Biochemist: The target is phospholipase A2 OS2 from Oxyuranus scutellatus scutellatus: NLAQFGFMIRCANGGSRSPLDYTDYGCYCGKGGRGTPVDDLDRCCQVHDECYGEAEKRLGCSPFVTLYSWKCYGKAPSCNTKTDCQRFVCNCDAKAAECFARSPYQKKNWNINTKARCK

The starting antibody Fv is: VH: QVQLVQSGAEVKKPGSSVKVSCKASGGIFSDDTISWVRQAPGQGLEYLGYILPKYGYANYNEKFKGRVTITADKSTSTAYMELSSLRSEDTAVYYCARELLGRRMFLLSLAVWGQGTMVTVSS VL: DVVMTQSPLSLPVTLGQPASISCRSSQSDPSELPFIVLNWFQQRPGQSPRRLIYKFSIRDSGVPDRFSGSGSGTDFTLKISRVEAEDVGVYYCMQVLNTTATFGQGTKLEIK

Structure prediction before any mutation:
Amino acid sequence: NLAQFGFMIRCANGGSRSPLDYTDYGCYCGKGGRGTPVDDLDRCCQVHDECYGEAEKRLGCSPFVTLYSWKCYGKAPSCNTKTDCQRFVCNCDAKAAECFARSPYQKKNWNINTKARCK
Amino acid sequence: QVQLVQSGAEVKKPGSSVKVSCKASGGIFSDDTISWVRQAPGQGLEYLGYILPKYGYANYNEKFKGRVTITADKSTSTAYMELSSLRSEDTAVYYCARELLGRRMFLLSLAVWGQGTMVTVSS
Amino acid sequence: DVVMTQSPLSLPVTLGQPASISCRSSQSDPSELPFIVLNWFQQRPGQSPRRLIYKFSIRDSGVPDRFSGSGSGTDFTLKISRVEAEDVGVYYCMQVLNTTATFGQGTKLEIK
Repeated sequence: NLAQFGFMIRCANGGSRSPLDYTDYGCYCGKGGRGTPVDDLDRCCQVHDECYGEAEKRLGCSPFVTLYSWKCYGKAPSCNTKTDCQRFVCNCDAKAAECFARSPYQKKNWNINTKARCK
Repeated sequence: QVQLVQSGAEVKKPGSSVKVSCKASGGIFSDDTISWVRQAPGQGLEYLGYILPKYGYANYNEKFKGRVTITADKSTSTAYMELSSLRSEDTAVYYCARELLGRRMFLLSLAVWGQGTMVTVSS
Repeated sequence: DVVMTQSPLSLPVTLGQPASISCRSSQSDPSELPFIVLNWFQQRPGQSPRRLIYKFSIRDSGVPDRFSGSGSGTDFTLKISRVEAEDVGVYYCMQVLNTTATFGQGTKLEIK
């Protein structure tokens, strides 16, 4: 679920950045998704949105509330879950958490005017 | 313009049930989160729970679990809150509130509020 | 269960003077603290509540810049730099943690 995603983000970045920093970033992170991603981090969020969309359409899953099983090995989130929905959503979150960790965070892209810039 | 319009005031007897409606206009209802909050006369705000219309998934404040049911009808853009086994302590104004454009992260920031529905429980 | 404690509960203020309202979460688990989100609401007499500040410090559209929010961890503050007559009402903080939202008791702001 979304709480578990937050913990995965902490796993992948070793606690160096709060998961809340990703809740209003660029065109796709934490907001509705339109337009061209503003940077690599925003592109991570776009891919994550598409991953959730596939889970919903193809498997009938509810990604926001799907409770999965996972573990942090070093800075590598690892899914060890059983059902198709749990496994799919967990993998969406793990990939995004790792993508966030390797992507530069640009403060200028926090809380942007999406109506003007995300067309 | 995003708006929430609630059903009218109700007077109920103890032991009965009440169902309050909350009709949304503007935005995309299926992408929203709809929350319910109550306020007893002269008292503070108390959170009851929410629904994600997209999934038909509701979550409840544990204090009210078992007595409250929150539902949504996407075809009419309307959320409903039903409270059963009413007691005099349930006398309150009941509000719905919405978060616009369903987010990948839960915010429950209650961006837009309805006008409130007075529910009076008396003998 | 988490309890949100506001202080003061009653706040008489002279027009033009600053006001400060504190809100404290009873959450004690250090692993949960980074996930706390705090919002502030204003309820004018006879009206529905309205959102003032969300995610700690972001002012809602149409909220005057004399309102500011701050804080982290378990301690949060709403400040009004210069109180005006229209600011009379009750102010609530609300913590969101995971999928649970909890209101403070409210602070009644009055002009003395």

Structural biologist: All structures and binding outcomes here are computed rather than measured.

Biochemist: Numbering runs sequentially along each chain, with H: for heavy, L: for light and no prefix for the target. What does the first round, H:Y55I with L:I36V, do?

Structural biologist: H:Tyr55, in CDR-H2, hydrogen-bonds to Glu56 and lies against it, Ser62, Pro63 and Phe64. L:Ile36, in CDR-L1, only grazes Leu20. The pair is predicted to weaken binding. No reliable complex emerges, and the two effects cannot be separated.

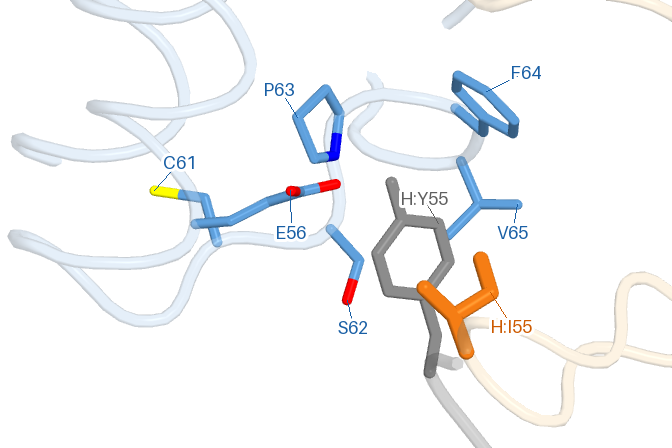
H:Y55I is shown near Glu56, Pro63 and Phe64, with the old side chain gray, the new one orange and target residues blue. Only one of the repeated predictions is pictured each time, with dashes for its possible hydrogen bonds; the discussion ignores those that don't recur across predictions.

Biochemist: What about H:Y55V alone?

Structural biologist: This replaces the same tyrosine beside Glu56 and the Ser62 to Phe64 loop, and is disfavored by the calculation. Its placement is uncertain, but valine is probably too short to cover that loop, and it has no hydroxyl to offer Glu56.

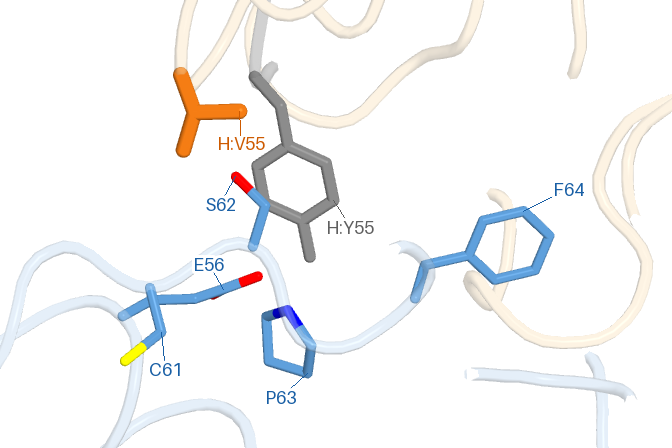
H:Y55V appears with Glu56 and the target loop from Cys61 to Phe64.

Biochemist: And H:Y55F together with L:F35L?

Structural biologist: Besides that tyrosine, this changes L:Phe35 in CDR-L1, which rests on Gly6, Phe7, Arg10 and Pro19. The combination is predicted to be damaging, and gives no dependable structure. One site loses a hydroxyl and the other an aromatic ring; either could matter.

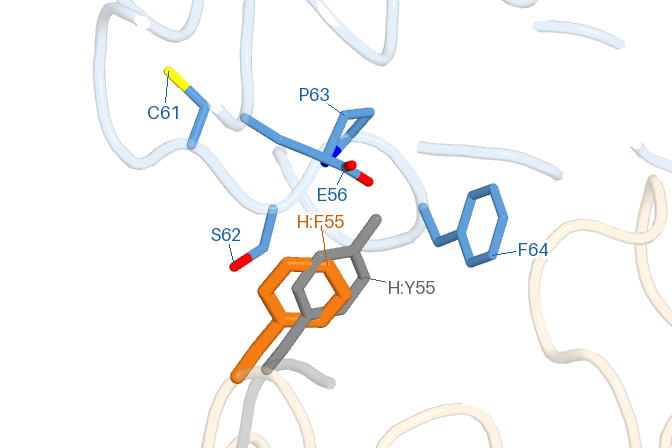
H:Y55F is drawn beside Glu56, Ser62, Pro63 and Phe64.

Biochemist: How does H:R103Y fare in CDR-H3?

Structural biologist: H:Arg103 hydrogen-bonds to the Gly30 backbone and leans on Gly30 and Lys31. Tyrosine is predicted to be tolerated, with no clear gain, so the starting design remains the current lead. It still touches Gly30 but lacks the hydrogen bond. Elsewhere, H:Met105 leaves Phe5 and the L:Pro34 backbone gains a hydrogen bond to Ser18, so the changes may cancel.

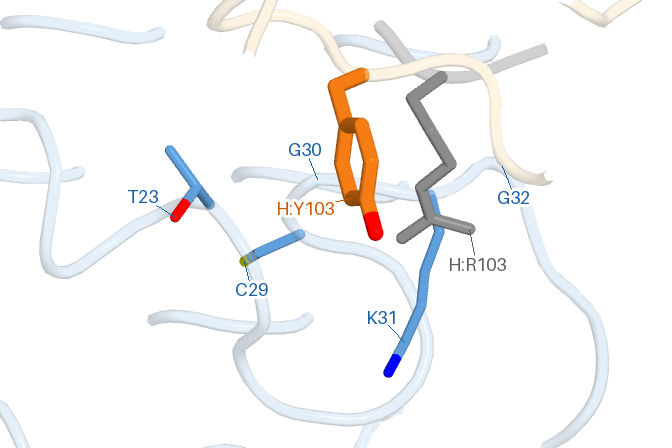
H:R103Y is shown with Thr23, Gly30 and Lys31.

Biochemist: What happens with H:Y57M?

Structural biologist: H:Tyr57, in CDR-H2, sits against Val65. Methionine is predicted to impair binding. The model cannot settle on a complex, but a flexible chain may cover the valine less well than a rigid ring.

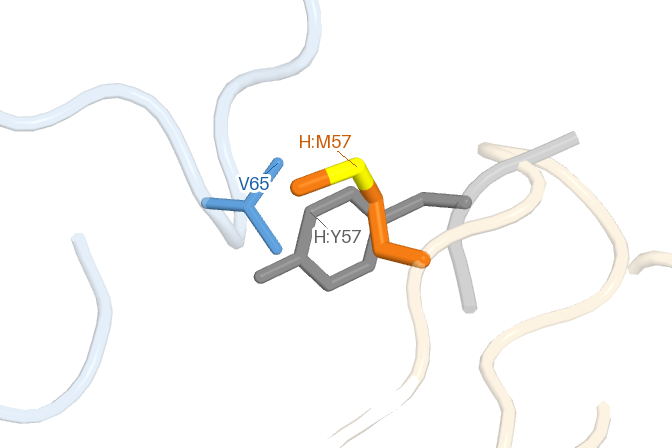
H:Y57M appears with the target's Val65.

Biochemist: And leucine there, H:Y57L?

Structural biologist: Again the ring on Val65 is replaced, and the calculation disfavors the change. I have no trustworthy contacts to read, though hydrophobic character alone seems insufficient here.

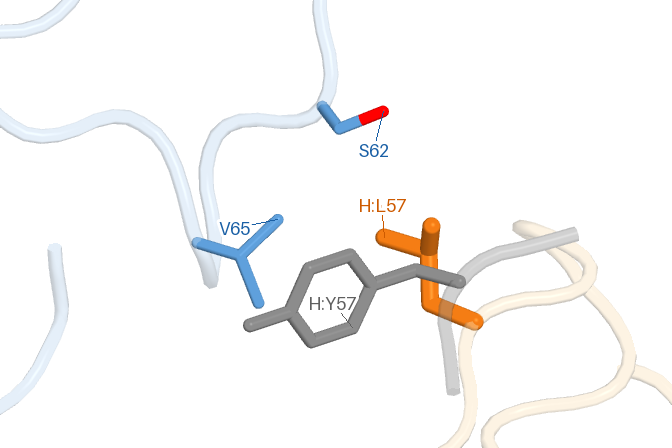
H:Y57L is drawn near Ser62 and Val65.

Biochemist: What does L:S31Y do on the light chain?

Structural biologist: L:Ser31, in CDR-L1, just brushes Arg10. The mutation is predicted to weaken binding. Tyrosine might crowd this edge or disturb the loop, but the binding arrangement is too uncertain to tell.

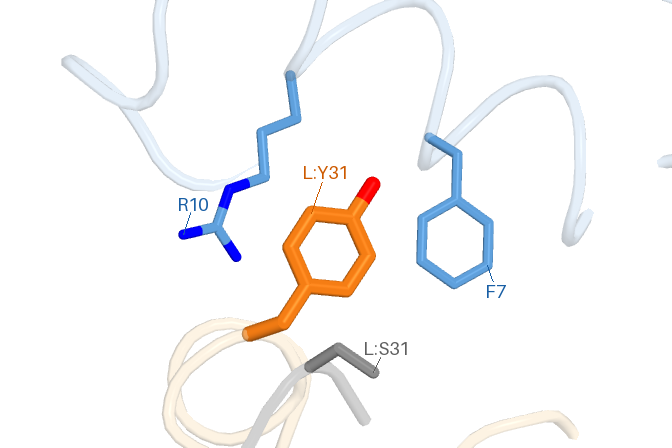
L:S31Y is shown alongside Phe7 and Arg10.

Biochemist: How about L:K55N?

Structural biologist: L:Lys55, in CDR-L2, makes a hydrogen bond to Thr23. Asparagine is predicted to be damaging. Being shorter, it may fail to reach Thr23, although there is no reliable structure to confirm that.

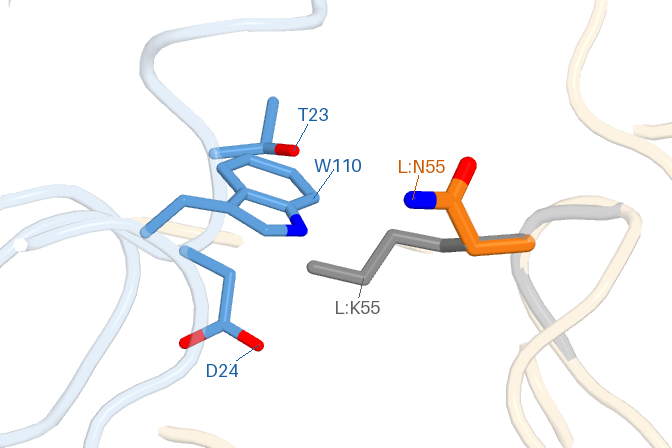
The L:K55N variant is laid onto the earlier design's pose, near Thr23, Asp24 and Trp110.

Biochemist: Back in CDR-H2, what comes of H:Y57K?

Structural biologist: Trading the tyrosine on Val65 for lysine is disfavored by the calculation, so the starting design is still the current lead. The complex is again poorly defined. Lysine, like methionine and leucine, lacks a flat ring, which may be their shared problem.

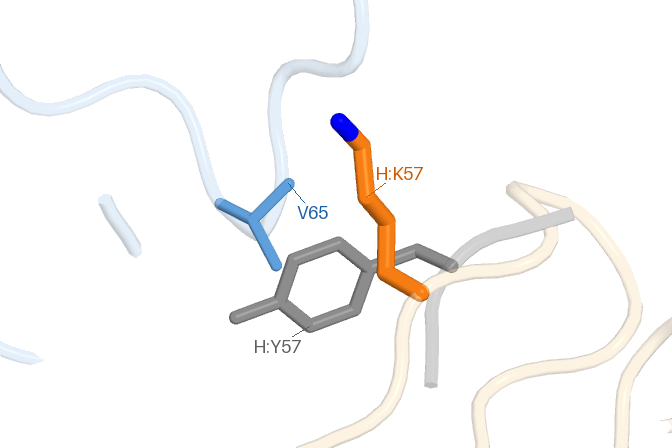
H:Y57K is pictured with Val65.

Biochemist: What about H:R104I?

Structural biologist: H:Arg104, in CDR-H3, lies against Asp49 and forms a salt bridge with it. Isoleucine is predicted to strengthen binding greatly, and this variant becomes the current lead. H:Ile104 nestles among Phe5, Tyr22, Thr23, Gly30 and Phe100, while H:Met105 shifts from Phe5 and Thr23 to Leu20. A compact hydrophobic side chain probably suits this aromatic pocket well enough to outweigh the lost salt bridge, especially since burying a charge means paying to strip away its water.

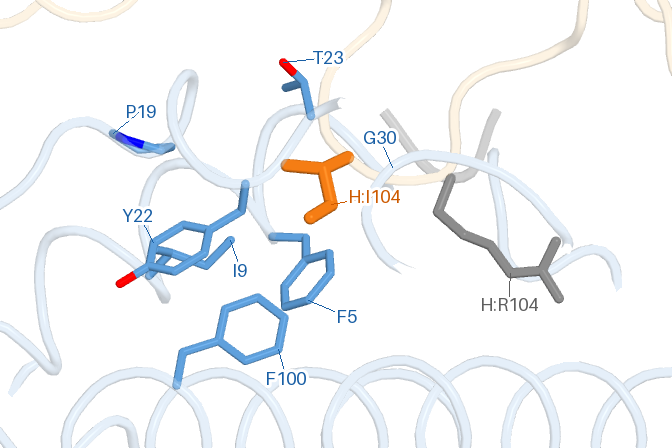
H:R104I is shown among Phe5, Tyr22, Thr23 and Phe100, with the old binder laid onto the new pose.

Biochemist: On that background, what does H:G102N do?

Structural biologist: H:Gly102, also in CDR-H3, makes only glancing contact with Leu2, Gly30 and Phe64. The mutation is predicted to improve binding by a large margin and joins H:R104I in the current lead. Asparagine hydrogen-bonds to the Thr23 backbone and fits against Thr23 and Gly30. H:Met105 regains Thr23 and H:Lys54 reaches Phe64, while H:Arg103 loses Lys31. The small amide likely fills spare space and satisfies a backbone polar group; replacing glycine may also steady the loop.

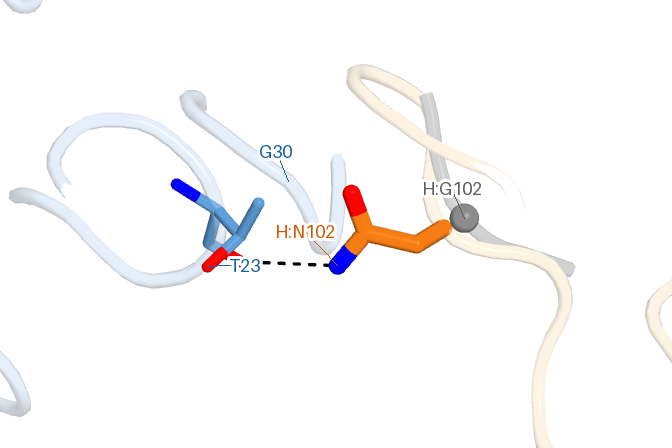
H:G102N appears with Thr23 and Gly30.

Biochemist: And H:F106L, further along that loop?

Structural biologist: H:Phe106 rests on Leu2. Leucine is predicted to be tolerated, but is not carried forward. It only skims Leu2, and H:Lys54 slips off Phe64, which suggests that neither contact needs to be snug.

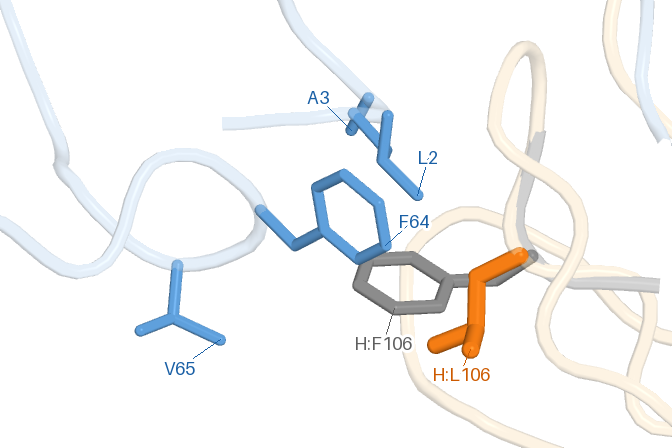
H:F106L is drawn with Leu2, Ala3, Phe64 and Val65.

Biochemist: What is the effect of H:R103P?

Structural biologist: In the current lead, H:Arg103 shares a backbone-to-backbone hydrogen bond with Gly30 and contacts Gly30, Gly32 and Phe64. Proline is predicted to be severely damaging. It touches Gly30, Lys31 and Phe64, but the hydrogen bond disappears, as does the contact of H:Lys54 with Phe64. Proline has no amide hydrogen and restricts the backbone. Since tyrosine loses a Gly30 hydrogen bond harmlessly in the starting design, the cost may lie in that restriction, or the bond may matter more in the altered loop.

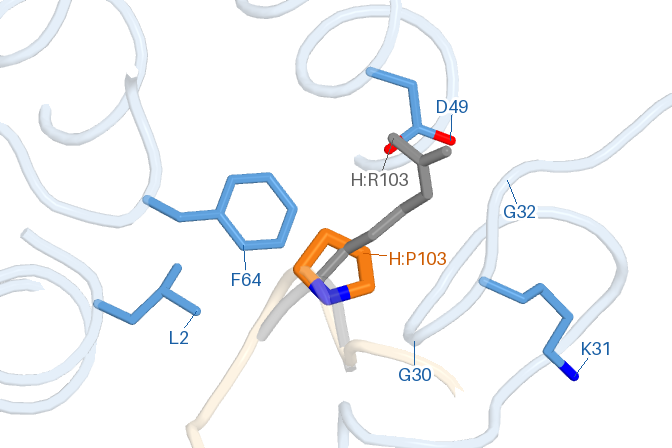
H:R103P is shown near Gly30, Lys31, Gly32 and Phe64.

Biochemist: How does the round with H:Y57H and H:E99T go?

Structural biologist: H:Tyr57 still lies on Val65, while H:Glu99, in CDR-H3, has no consistent target contact. Together they are predicted to be neutral, and the current lead stays. Histidine keeps the Val65 contact, threonine finds no steady partner, and H:Lys54 loses Phe64. That fits a preference for a ring at H:57, though the second mutation and the different background blur comparison with earlier rounds.

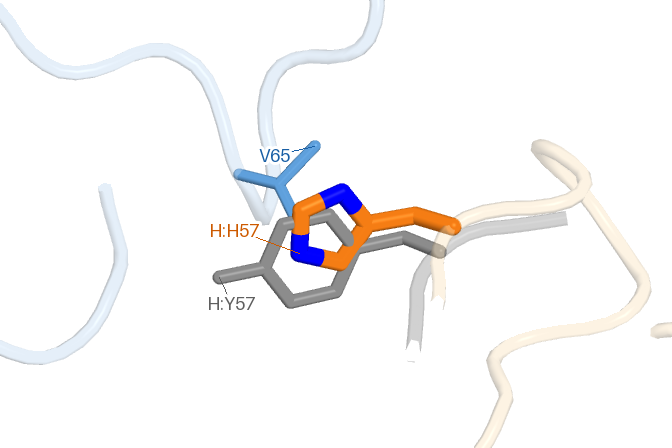
H:Y57H appears beside Val65.

Biochemist: What about H:K54R with L:N98L?

Structural biologist: H:Lys54, in CDR-H2, forms a salt bridge with Glu56 and touches Phe64. L:Asn98, in CDR-L3, scarcely reaches Phe7. The pair is predicted to be advantageous, and both enter the current lead. Arginine keeps the same partners, while leucine settles against Ala3 and Phe7. The added hydrophobic contact on that helix is a plausible reason, but neither mutation appears alone, so neither can take the credit.

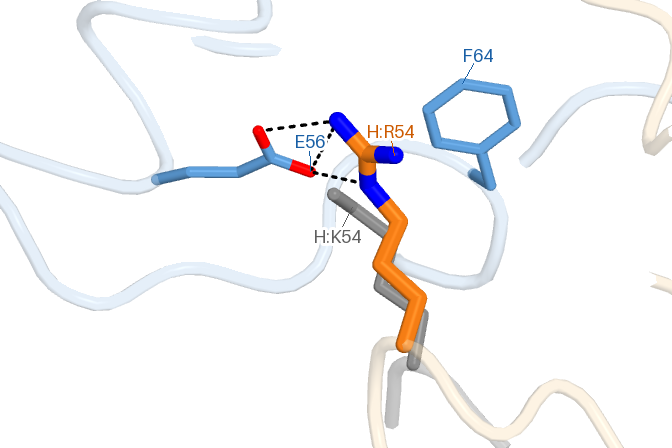
H:K54R is drawn with Glu56 and Phe64.

Biochemist: And H:Y55L with H:R103K?

Structural biologist: H:Tyr55 hydrogen-bonds to Glu56 and now covers it and Ser62 through Val65. H:Arg103 has its backbone bond to Gly30 and contacts with Gly30, Gly32 and Phe64. This pair is predicted to impair binding and is set aside. Leucine retains Ser62, Phe64 and Val65 but loses Glu56 and Pro63. Lysine keeps the Gly30 bond, lies against Gly30, Lys31, Asp49 and Phe64, and adds a salt bridge to Asp49 and hydrogen bonds to the Tyr28 and Gly32 backbones. Losing the tyrosine may outweigh those additions, though lysine's own effect is unknown.

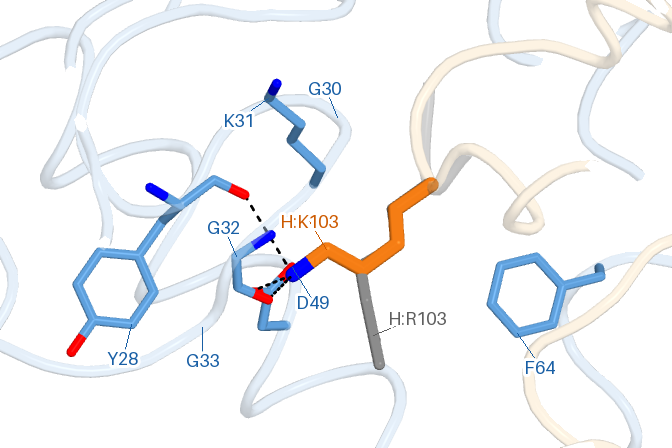
H:R103K is shown among Tyr28, Gly30, Gly32 and Asp49.

Biochemist: Which design ranks highest overall?

Structural biologist: The calculation strongly favors the variant with H:K54R, H:G102N, H:R104I and L:N98L over the start, and ranks it first: VH: QVQLVQSGAEVKKPGSSVKVSCKASGGIFSDDTISWVRQAPGQGLEYLGYILPRYGYANYNEKFKGRVTITADKSTSTAYMELSSLRSEDTAVYYCARELLNRIMFLLSLAVWGQGTMVTVSS VL: DVVMTQSPLSLPVTLGQPASISCRSSQSDPSELPFIVLNWFQQRPGQSPRRLIYKFSIRDSGVPDRFSGSGSGTDFTLKISRVEAEDVGVYYCMQVLLTTATFGQGTKLEIK

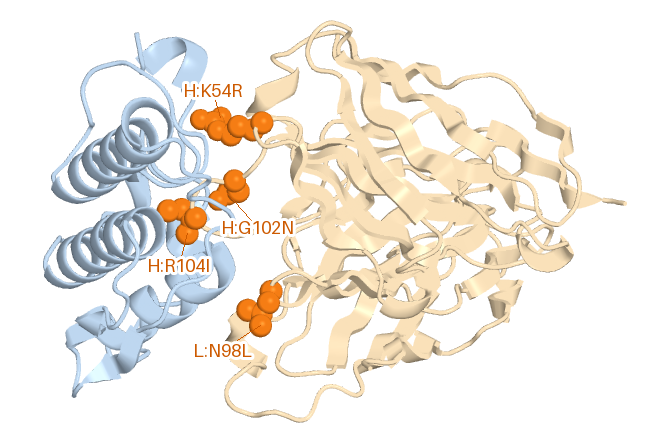
The whole final complex shows the target in pale blue and the binder in pale orange, with side chains that differ from the start as orange spheres.

Biochemist: So what does this target want from a binder?

Structural biologist: The predictions most strongly favor a CDR-H3 with a compact hydrophobic residue at H:104, against Tyr22, Thr23 and Phe100, and a small hydrogen-bonding residue at H:102 for the Thr23 backbone. Between them, H:103 appears to need an unconstrained backbone beside Gly30 more than a particular side chain, and H:106 accepts either phenylalanine or leucine near Leu2.

In CDR-H2, the favored design places a positive residue at H:54 and tyrosine at H:55, both engaging Glu56 and Phe64, with a ring at H:57 over Val65. Its light chain supplies lysine at L:55 for Thr23 and hydrophobic groups at L:35 and L:98 around Phe7, although the evidence for those two comes only from paired mutations.

The predictions disfavor proline at H:103 above all, and also aliphatic replacements for H:Tyr55, ringless residues at H:57, tyrosine at L:31 and asparagine at L:55. A salt bridge to Asp49 is no guarantee of a better design: at H:104, they much prefer filling the hydrophobic pocket.